Target, a CobE/GbiG C-terminal domain-containing protein from Alphaproteobacteria: MIAGIGFKSTVTITSFNELFESYIKRYSAFTVATSKEKAINAVFLKFVSTNHLKLVQIEEDAIYNIITPTVSHLSKKFKNVGSFCEAAALAAGGSASKIICERKISSDRLATIAIAETDGD

Starting design, a 94-residue minibinder: SKIEEFEAVLAEYEAKADELAKLMEEAEKAGNVKEMDKLDKEAEKLLNQIIEEMEKVQKEIKKEKSKRRKRRLQALLRMFMKLFRFVWSLQPGH

The two are predicted to dock like this:
């Protein structure tokens, strides 16, 4: 299980703790994924460290490639929208992974999460 | 021409995207969660419209025989793709 996480720069520890209690613990998704740019945020790193989470950093291009339409992608895939957190979860989980919890948003709207099931689950 | 039609749609969608960005910034500063949710749904609608236009441009690229016109269509596709990424970045979690 992999938790893809997105957030605004103004995110707080309360934002992340809400997602931890509501989704990470429920799905046992103790591997978290986000972009390399977001992975330098001090609040996020404190959250990861405090909860002993495994961090996977995703290249920005890998996220854009998942959400960007291509010749092989149909409009129905786009209409079901790839969010940042879903793209991060899928990028970390690999080609056999699938979303089992679609984007959820913290009550303050500062952080988002999605859960991907991986082949090794 | 088809190219001019695509250019007109691109300009229309660019204007919509700029307005969405402005309104989203204002809603965020005001802490207006209901307005932010409404604008997020409008962004999703625009993303779908951009995809539909990109599919149309891709079809024209496939049947275009002129190297010059094909390059113009490919440039348009890249412009729609850049606009897609901009609108996508306005949604929560960025």
């Amino acid at each position: 299980m992999i938790a893809g996480i997105g957030f605004k720069s103004t995110v707080t520890i309360t934002s992340f703790n809400e997602l931890f209690e509501s989704y990470i613990k429920r799905y046992s998704a103790f591997t978290v994924a986000t972009s390399k740019e977001k992975a330098i945020n001090a609040v996020f790193l404190k959250f990861v460290s405090t909860n002993h989470l495994k961090l996977v950093q995703i290249e920005e291009d890998a996220i854009y490639n998942i959400i960007t339409p291509t010749v092989s992608h149909l409009s129905k895939k786009f209409k079901n929208v790839g969010s940042f957190c879903e793209a991060a979860a899928l990028a970390a989980g690999g080609s056999a992974s699938k979303i089992i919890c679609e984007r959820k948003i913290s009550s303050d709207r500062l952080a988002t999460i999605a859960i991907a099931e991986t082949d090794g689950d | 021409s088809k190219i001019e039609e695509f250019e007109a749609v691109l300009a229309e969608y660019e204007a919509k995207a700029d307005e969405l960005a402005k309104l989203m910034e204002e809603a965020e500063k005001a802490g207006n969660v209901k307005e932010m949710d409404k604008l997020d749904k409008e962004a999703e609608k625009l993303l779908n419209q951009i995809i539909e236009e990109m599919e149309k441009v891709q079809k024209e690229i496939k049947k275009e025989k002129s190297k010059r016109r094909k390059r113009r269509l490919q440039a348009l596709l890249r412009m729609f793709m850049k606009l897609f990424r901009f609108v996508w970045s306005l949604q929560p979690g960025h």

The site combined a largely hydrophobic patch, including target Tyr64, Ile67, Pro69 and Phe84, with loops bearing target Lys8, Arg103 and Arg109. The binder met it with three helices and a C-terminal tail. All structures and outcomes here were computed, and none was tested experimentally. Residues belong to the binder unless marked as the target's.

## Trial 1: positions 37 and 94

Changing aspartate 37 to glutamate and histidine 94 to tyrosine was predicted to be helpful. The longer Glu37 packed against target Arg109, which aspartate had only grazed. Tyr94 kept histidine's contacts with target Lys38 and Phe84 and added a hydrogen bond to target Tyr64. Either mutation could have contributed, and both entered the running best.

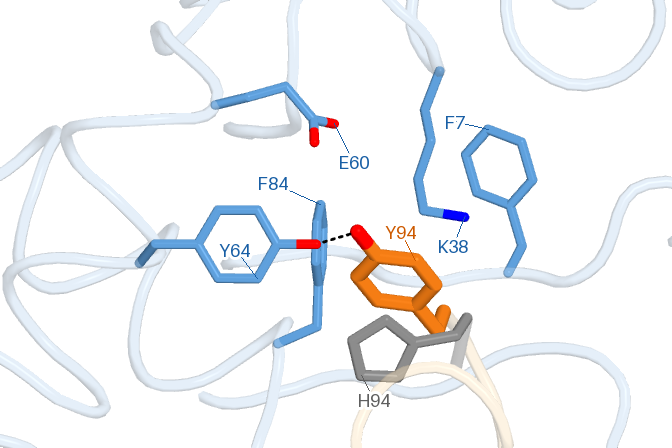
Histidine 94 (gray) to tyrosine (orange), with target residues including Lys38, Tyr64 and Phe84 in blue. Here and below, any dashes link polar atoms that lie close in one sampled model; a bond that most other predictions lack is treated as absent in the text.

## Trial 2: positions 28 and 33

Glutamate 28 to lysine, with valine 33 to leucine, underperformed the running best in silico. The charge reversal removed a salt bridge to target Lys8. Leu33 only brushed target Arg109, whereas valine had packed against it and target Asp108. The binder also shifted on the target.

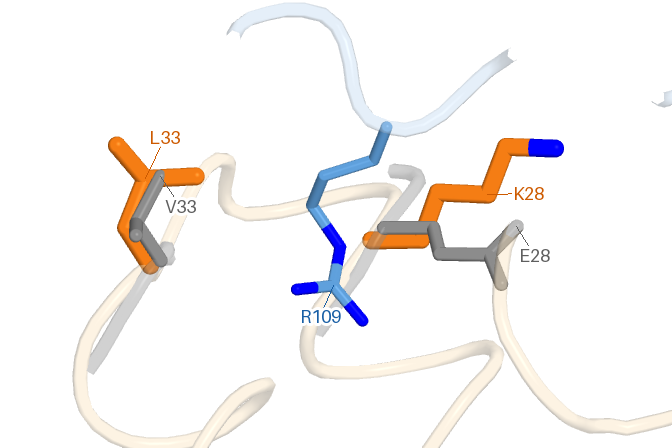
Glutamate 28 to lysine and valine 33 to leucine near target Arg109, with the old binder laid onto the new pose.

## Trial 3: position 40

Mutating aspartate 40 to phenylalanine was predicted to be very damaging. Asp40, on helix 2, had formed a salt bridge with target Arg109, which an uncharged ring cannot do. That loss may explain why no reliable binding arrangement emerged.

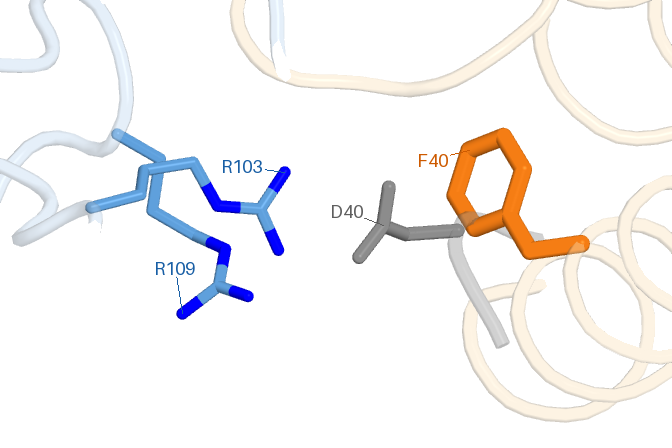
Aspartate 40 to phenylalanine, with target Arg103 and Arg109.

## Trial 4: positions 37 and 84

Glutamate 37 to threonine and phenylalanine 84 to tyrosine were together expected to hurt. The original residues had rested against target Arg109 and Thr68, respectively, and the variant's placement was uncertain. Shortening one side chain or adding a hydroxyl to the other could have disturbed the packing.

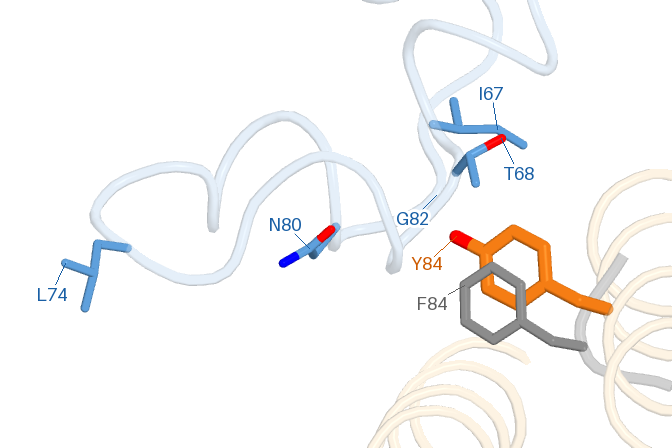
Phenylalanine 84 to tyrosine, with target residues including Ile67, Thr68 and Leu74.

## Trial 5: position 88

With tryptophan 88 changed to glutamate, the design was predicted to bind far more weakly. From helix 3, Trp88 had packed against target Tyr64, Ile67, Gly82, Ser83 and Phe84 and hydrogen-bonded to the backbone of target Gly82. A smaller, charged side chain probably could not fill this hydrophobic site, and the variant could not be placed reliably.

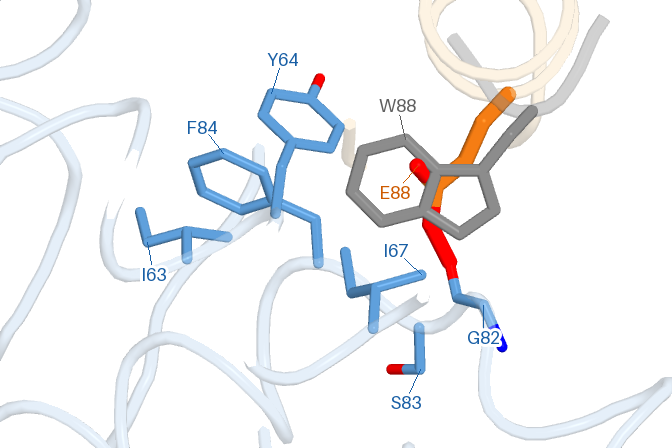
Tryptophan 88 to glutamate, with target residues including Tyr64, Ile67, Gly82 and Phe84.

## Trial 6: positions 91 and 93

Changing glutamine 91 to tryptophan and glycine 93 to tyrosine was predicted to be harmful. Like glutamine, Trp91 scarcely reached the target. Tyr93 packed against target Ile105 and Thr112 but lost glycine's backbone hydrogen bond to target Phe7, and Leu90 lost its own to target Lys8. The added bulk may have displaced the tail.

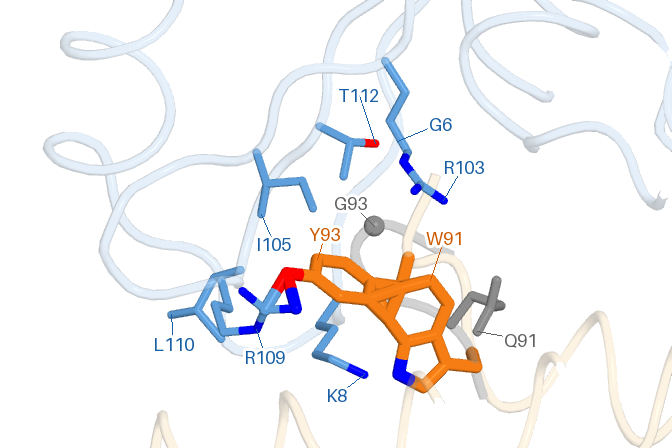
Glutamine 91 to tryptophan and glycine 93 to tyrosine, with target residues including Lys8, Ile105 and Thr112.

## Trial 7: positions 90 and 93

Leucine 90 to phenylalanine, with glycine 93 to leucine, underperformed badly in silico. Both original residues had made backbone hydrogen bonds, to target Lys8 and Phe7 respectively. No dependable complex emerged, perhaps because larger side chains kept the backbones apart.

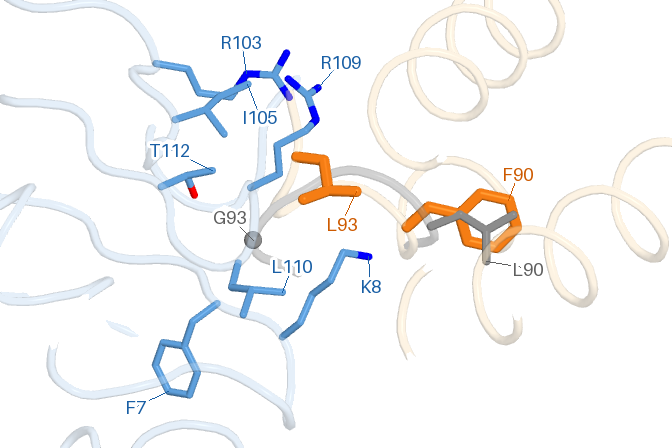
Leucine 90 to phenylalanine and glycine 93 to leucine, laid onto the earlier pose, with target residues including Phe7 and Lys8.

## Trial 8: position 93

Glycine 93 to aspartate was expected to hurt severely. This mutation alone left the binder without a well-defined position. Together with the tyrosine and leucine variants, it suggested that bonding to the backbone of target Phe7 required glycine's small size or flexibility.

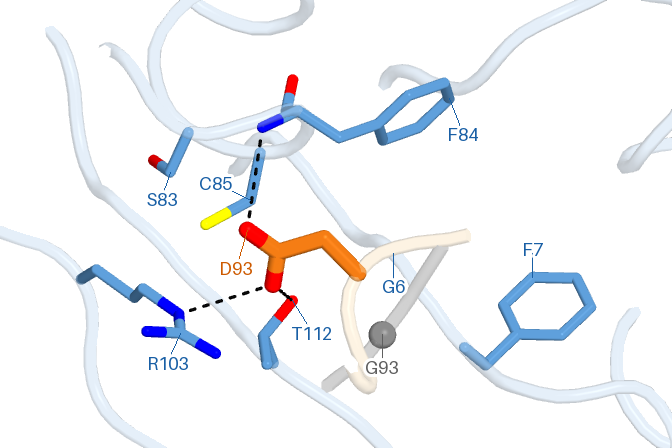
Glycine 93 to aspartate, with target residues including Gly6, Phe7 and Thr112.

## Trial 9: positions 51 and 66

Isoleucine 51 to alanine and serine 66 to asparagine were predicted to be harmless, leaving performance about level. Ile51 had packed against target Leu74, while alanine only skimmed target Pro69. Loop position 66 made no lasting contact either way. The lost packing was either dispensable or offset, perhaps by a new salt bridge from Asp40 to target Arg103. Neither mutation was kept.

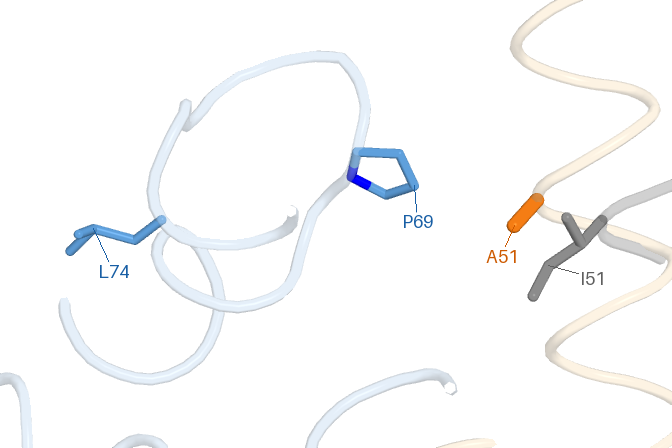
Isoleucine 51 to alanine, with target Pro69 and Leu74.

## Trial 10: positions 37 and 54

Glutamate 37 to asparagine, with methionine 54 to leucine, was predicted to weaken binding. Asn37 still packed against target Arg109 and added a hydrogen bond to it, but lacked the complementary charge. Leu54 contacted target Pro69 instead of target Val71 and Leu74. Either the lost charge or methionine's longer reach could have mattered.

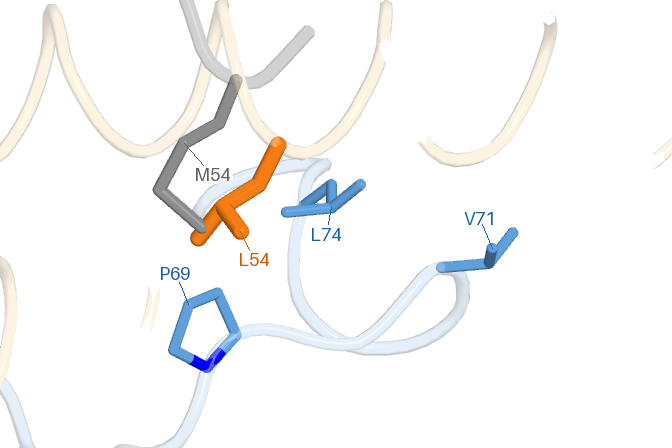
Methionine 54 to leucine, with target Pro69, Val71 and Leu74.

## Trial 11: position 38

Lysine 38 to arginine was predicted to be advantageous and joined the running best. Neither side chain, on helix 2, contacted the target consistently. Elsewhere, Asp40 gained a salt bridge to target Arg103, and Pro92 moved from target Ile105 to Arg109. Any effect was presumably indirect, and the contacts did not establish its cause.

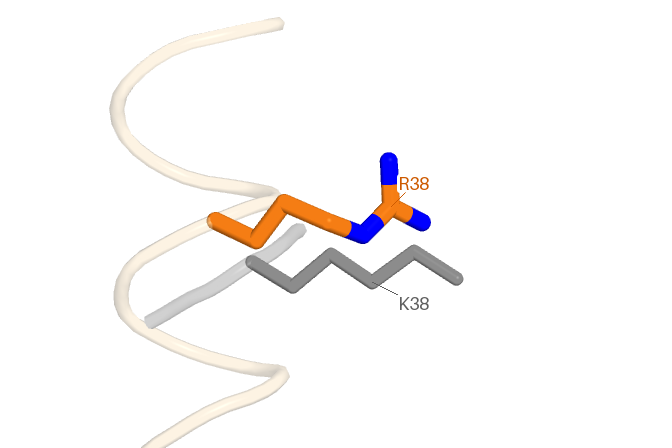
Lysine 38 to arginine, with no target residue close enough to draw.

## Trial 12: position 47

Mutating leucine 47 to methionine was expected to hurt. Leucine had packed against target Val81, whereas methionine met target Phe78. The binder's Phe84 also lost contact with target Tyr64 and Val81, suggesting that leucine's branched shape helped organize the neighboring packing.

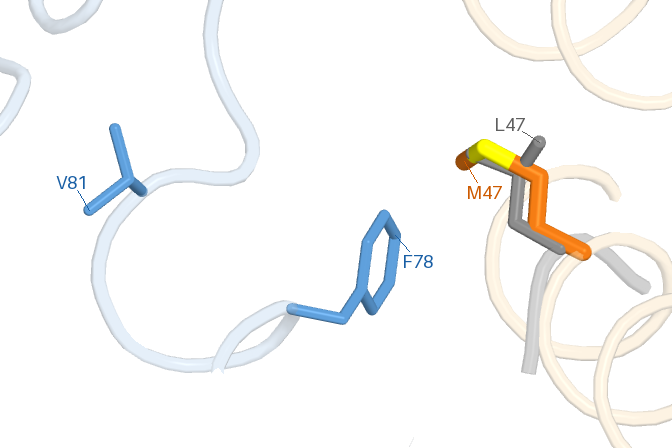
Leucine 47 to methionine, with target Phe78 and Val81.

## Trial 13: positions 24 and 40

With methionine 24 changed to leucine and aspartate 40 to glutamate, the design was predicted to bind much more tightly and became the running best. Leu24 grazed target Lys8, where methionine had made no lasting contact. Glu40 kept the salt bridge to target Arg109 but lost the one to target Arg103.

Farther away, the binder's Phe84 gained packing against target Pro69, while Gln91 packed against target Ser83 and hydrogen-bonded to the backbone of target Phe84. The binder may have settled into a better fit, though neither mutation could be credited alone.

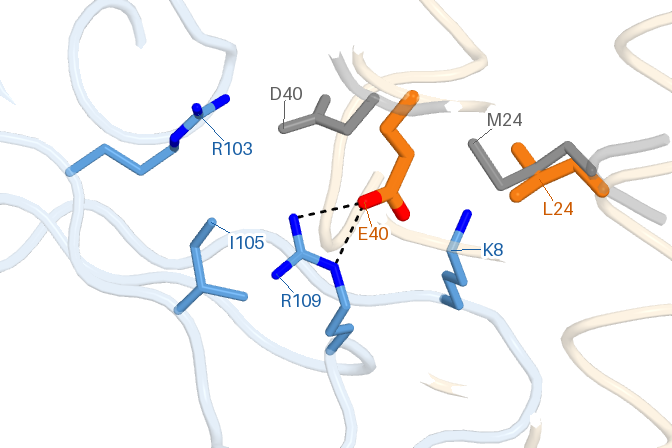
Methionine 24 to leucine and aspartate 40 to glutamate, with target residues including Lys8, Arg103 and Arg109.

## Trial 14: position 33

Valine 33 to tryptophan was predicted to be very harmful. Tryptophan still met target Arg109 but lost target Asp108. Glu28 gained a salt bridge to target Lys8, yet lost its packing there and its contacts with target Thr10. As with leucine earlier, the larger side chain seemed to fit this loop poorly.

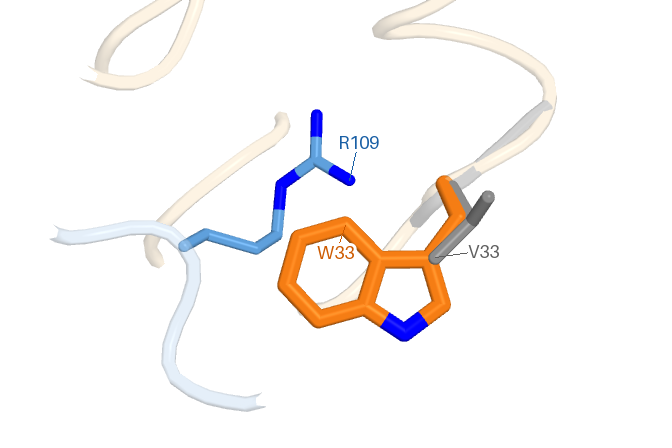
Valine 33 to tryptophan near target Arg109, with the old binder laid onto the new pose.

## Trial 15: position 77

Changing leucine 77 to alanine underperformed sharply in silico. The variant could not be positioned with confidence, although Leu77 had only brushed target Leu74. So slight a contact hardly explained the result; leucine may instead have supported helix 3 within the binder's fold.

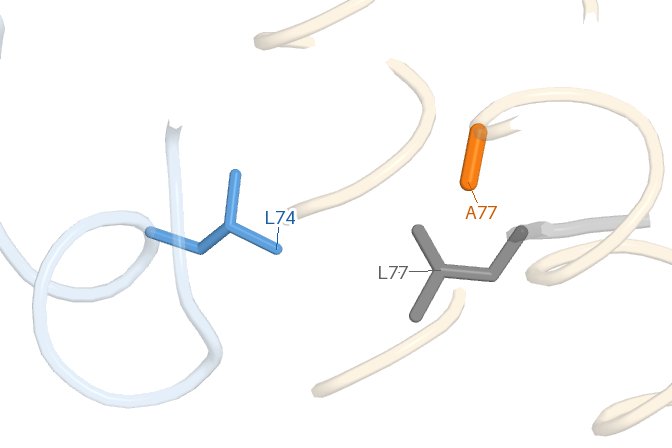
Leucine 77 to alanine near target Leu74, laid onto the earlier pose.

## Trial 16: positions 47 and 84

Leucine 47 to alanine, with phenylalanine 84 to methionine, was predicted to be highly damaging. Ala47 lost target Val81, and Met84 touched target Ile67 in place of target Tyr64, Pro69 and Val81. The binder shifted, and Glu28 lost contacts with target Lys8 and Thr10. Shrinking both hydrophobic side chains probably undermined their shared packing.

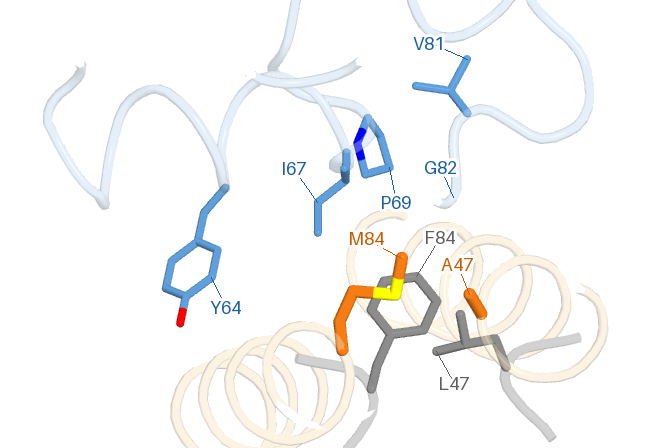
Leucine 47 to alanine and phenylalanine 84 to methionine, with target residues including Tyr64, Ile67, Pro69 and Val81.

## Trial 17: positions 81 and 92

Methionine 81 to glutamate and proline 92 to leucine were predicted to be tolerated, with little net change. Position 81 remained peripheral. Leu92 kept proline's contact with target Arg103, traded target Ile105 for Ser83, and added a backbone hydrogen bond to target Phe84. Arg85 lost its salt bridge to target Asp61, so gains and losses may have balanced. Neither mutation was kept.

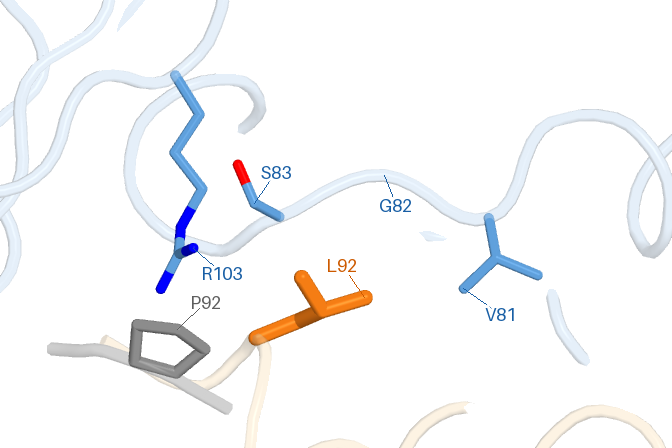
Proline 92 to leucine, with the old binder laid onto the new pose and target residues including Ser83 and Arg103.

## The overall best

The design from trial 13 carried Leu24, Glu37, Arg38, Glu40 and Tyr94. It far outperformed the start in silico, and its interface was predicted with confidence.

Final sequence: SKIEEFEAVLAEYEAKADELAKLLEEAEKAGNVKEMERLEKEAEKLLNQIIEEMEKVQKEIKKEKSKRRKRRLQALLRMFMKLFRFVWSLQPGY

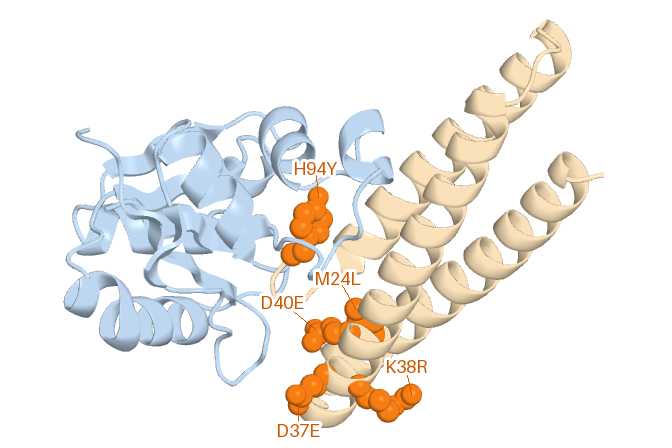
The final complex, with the target pale blue, the binder pale orange and the mutated side chains as orange spheres.

## What this target wanted

The predictions favored a hydrophobic center: Trp88 against target Tyr64, Ile67 and Phe84, supported by the binder's Phe84 and Leu47 around target Val81. In the tail, they favored Gly93 for backbone bonding to target Phe7. Near target Arg109, they favored a compact Val33 and an acidic residue at position 40.

Glu37, Tyr94, Leu24 and the choice of glutamate at 40 were supported only in pairs, as was keeping Glu28 near target Lys8. Arg38 and Leu77 appeared to matter indirectly, while positions 51, 66, 81 and 92 tolerated the paired changes tried.

The changes to avoid, by these predictions, were a side chain at 93, bulk at 33, a negative charge at 88, an uncharged ring at 40, reshaping Leu47 and trimming Leu77.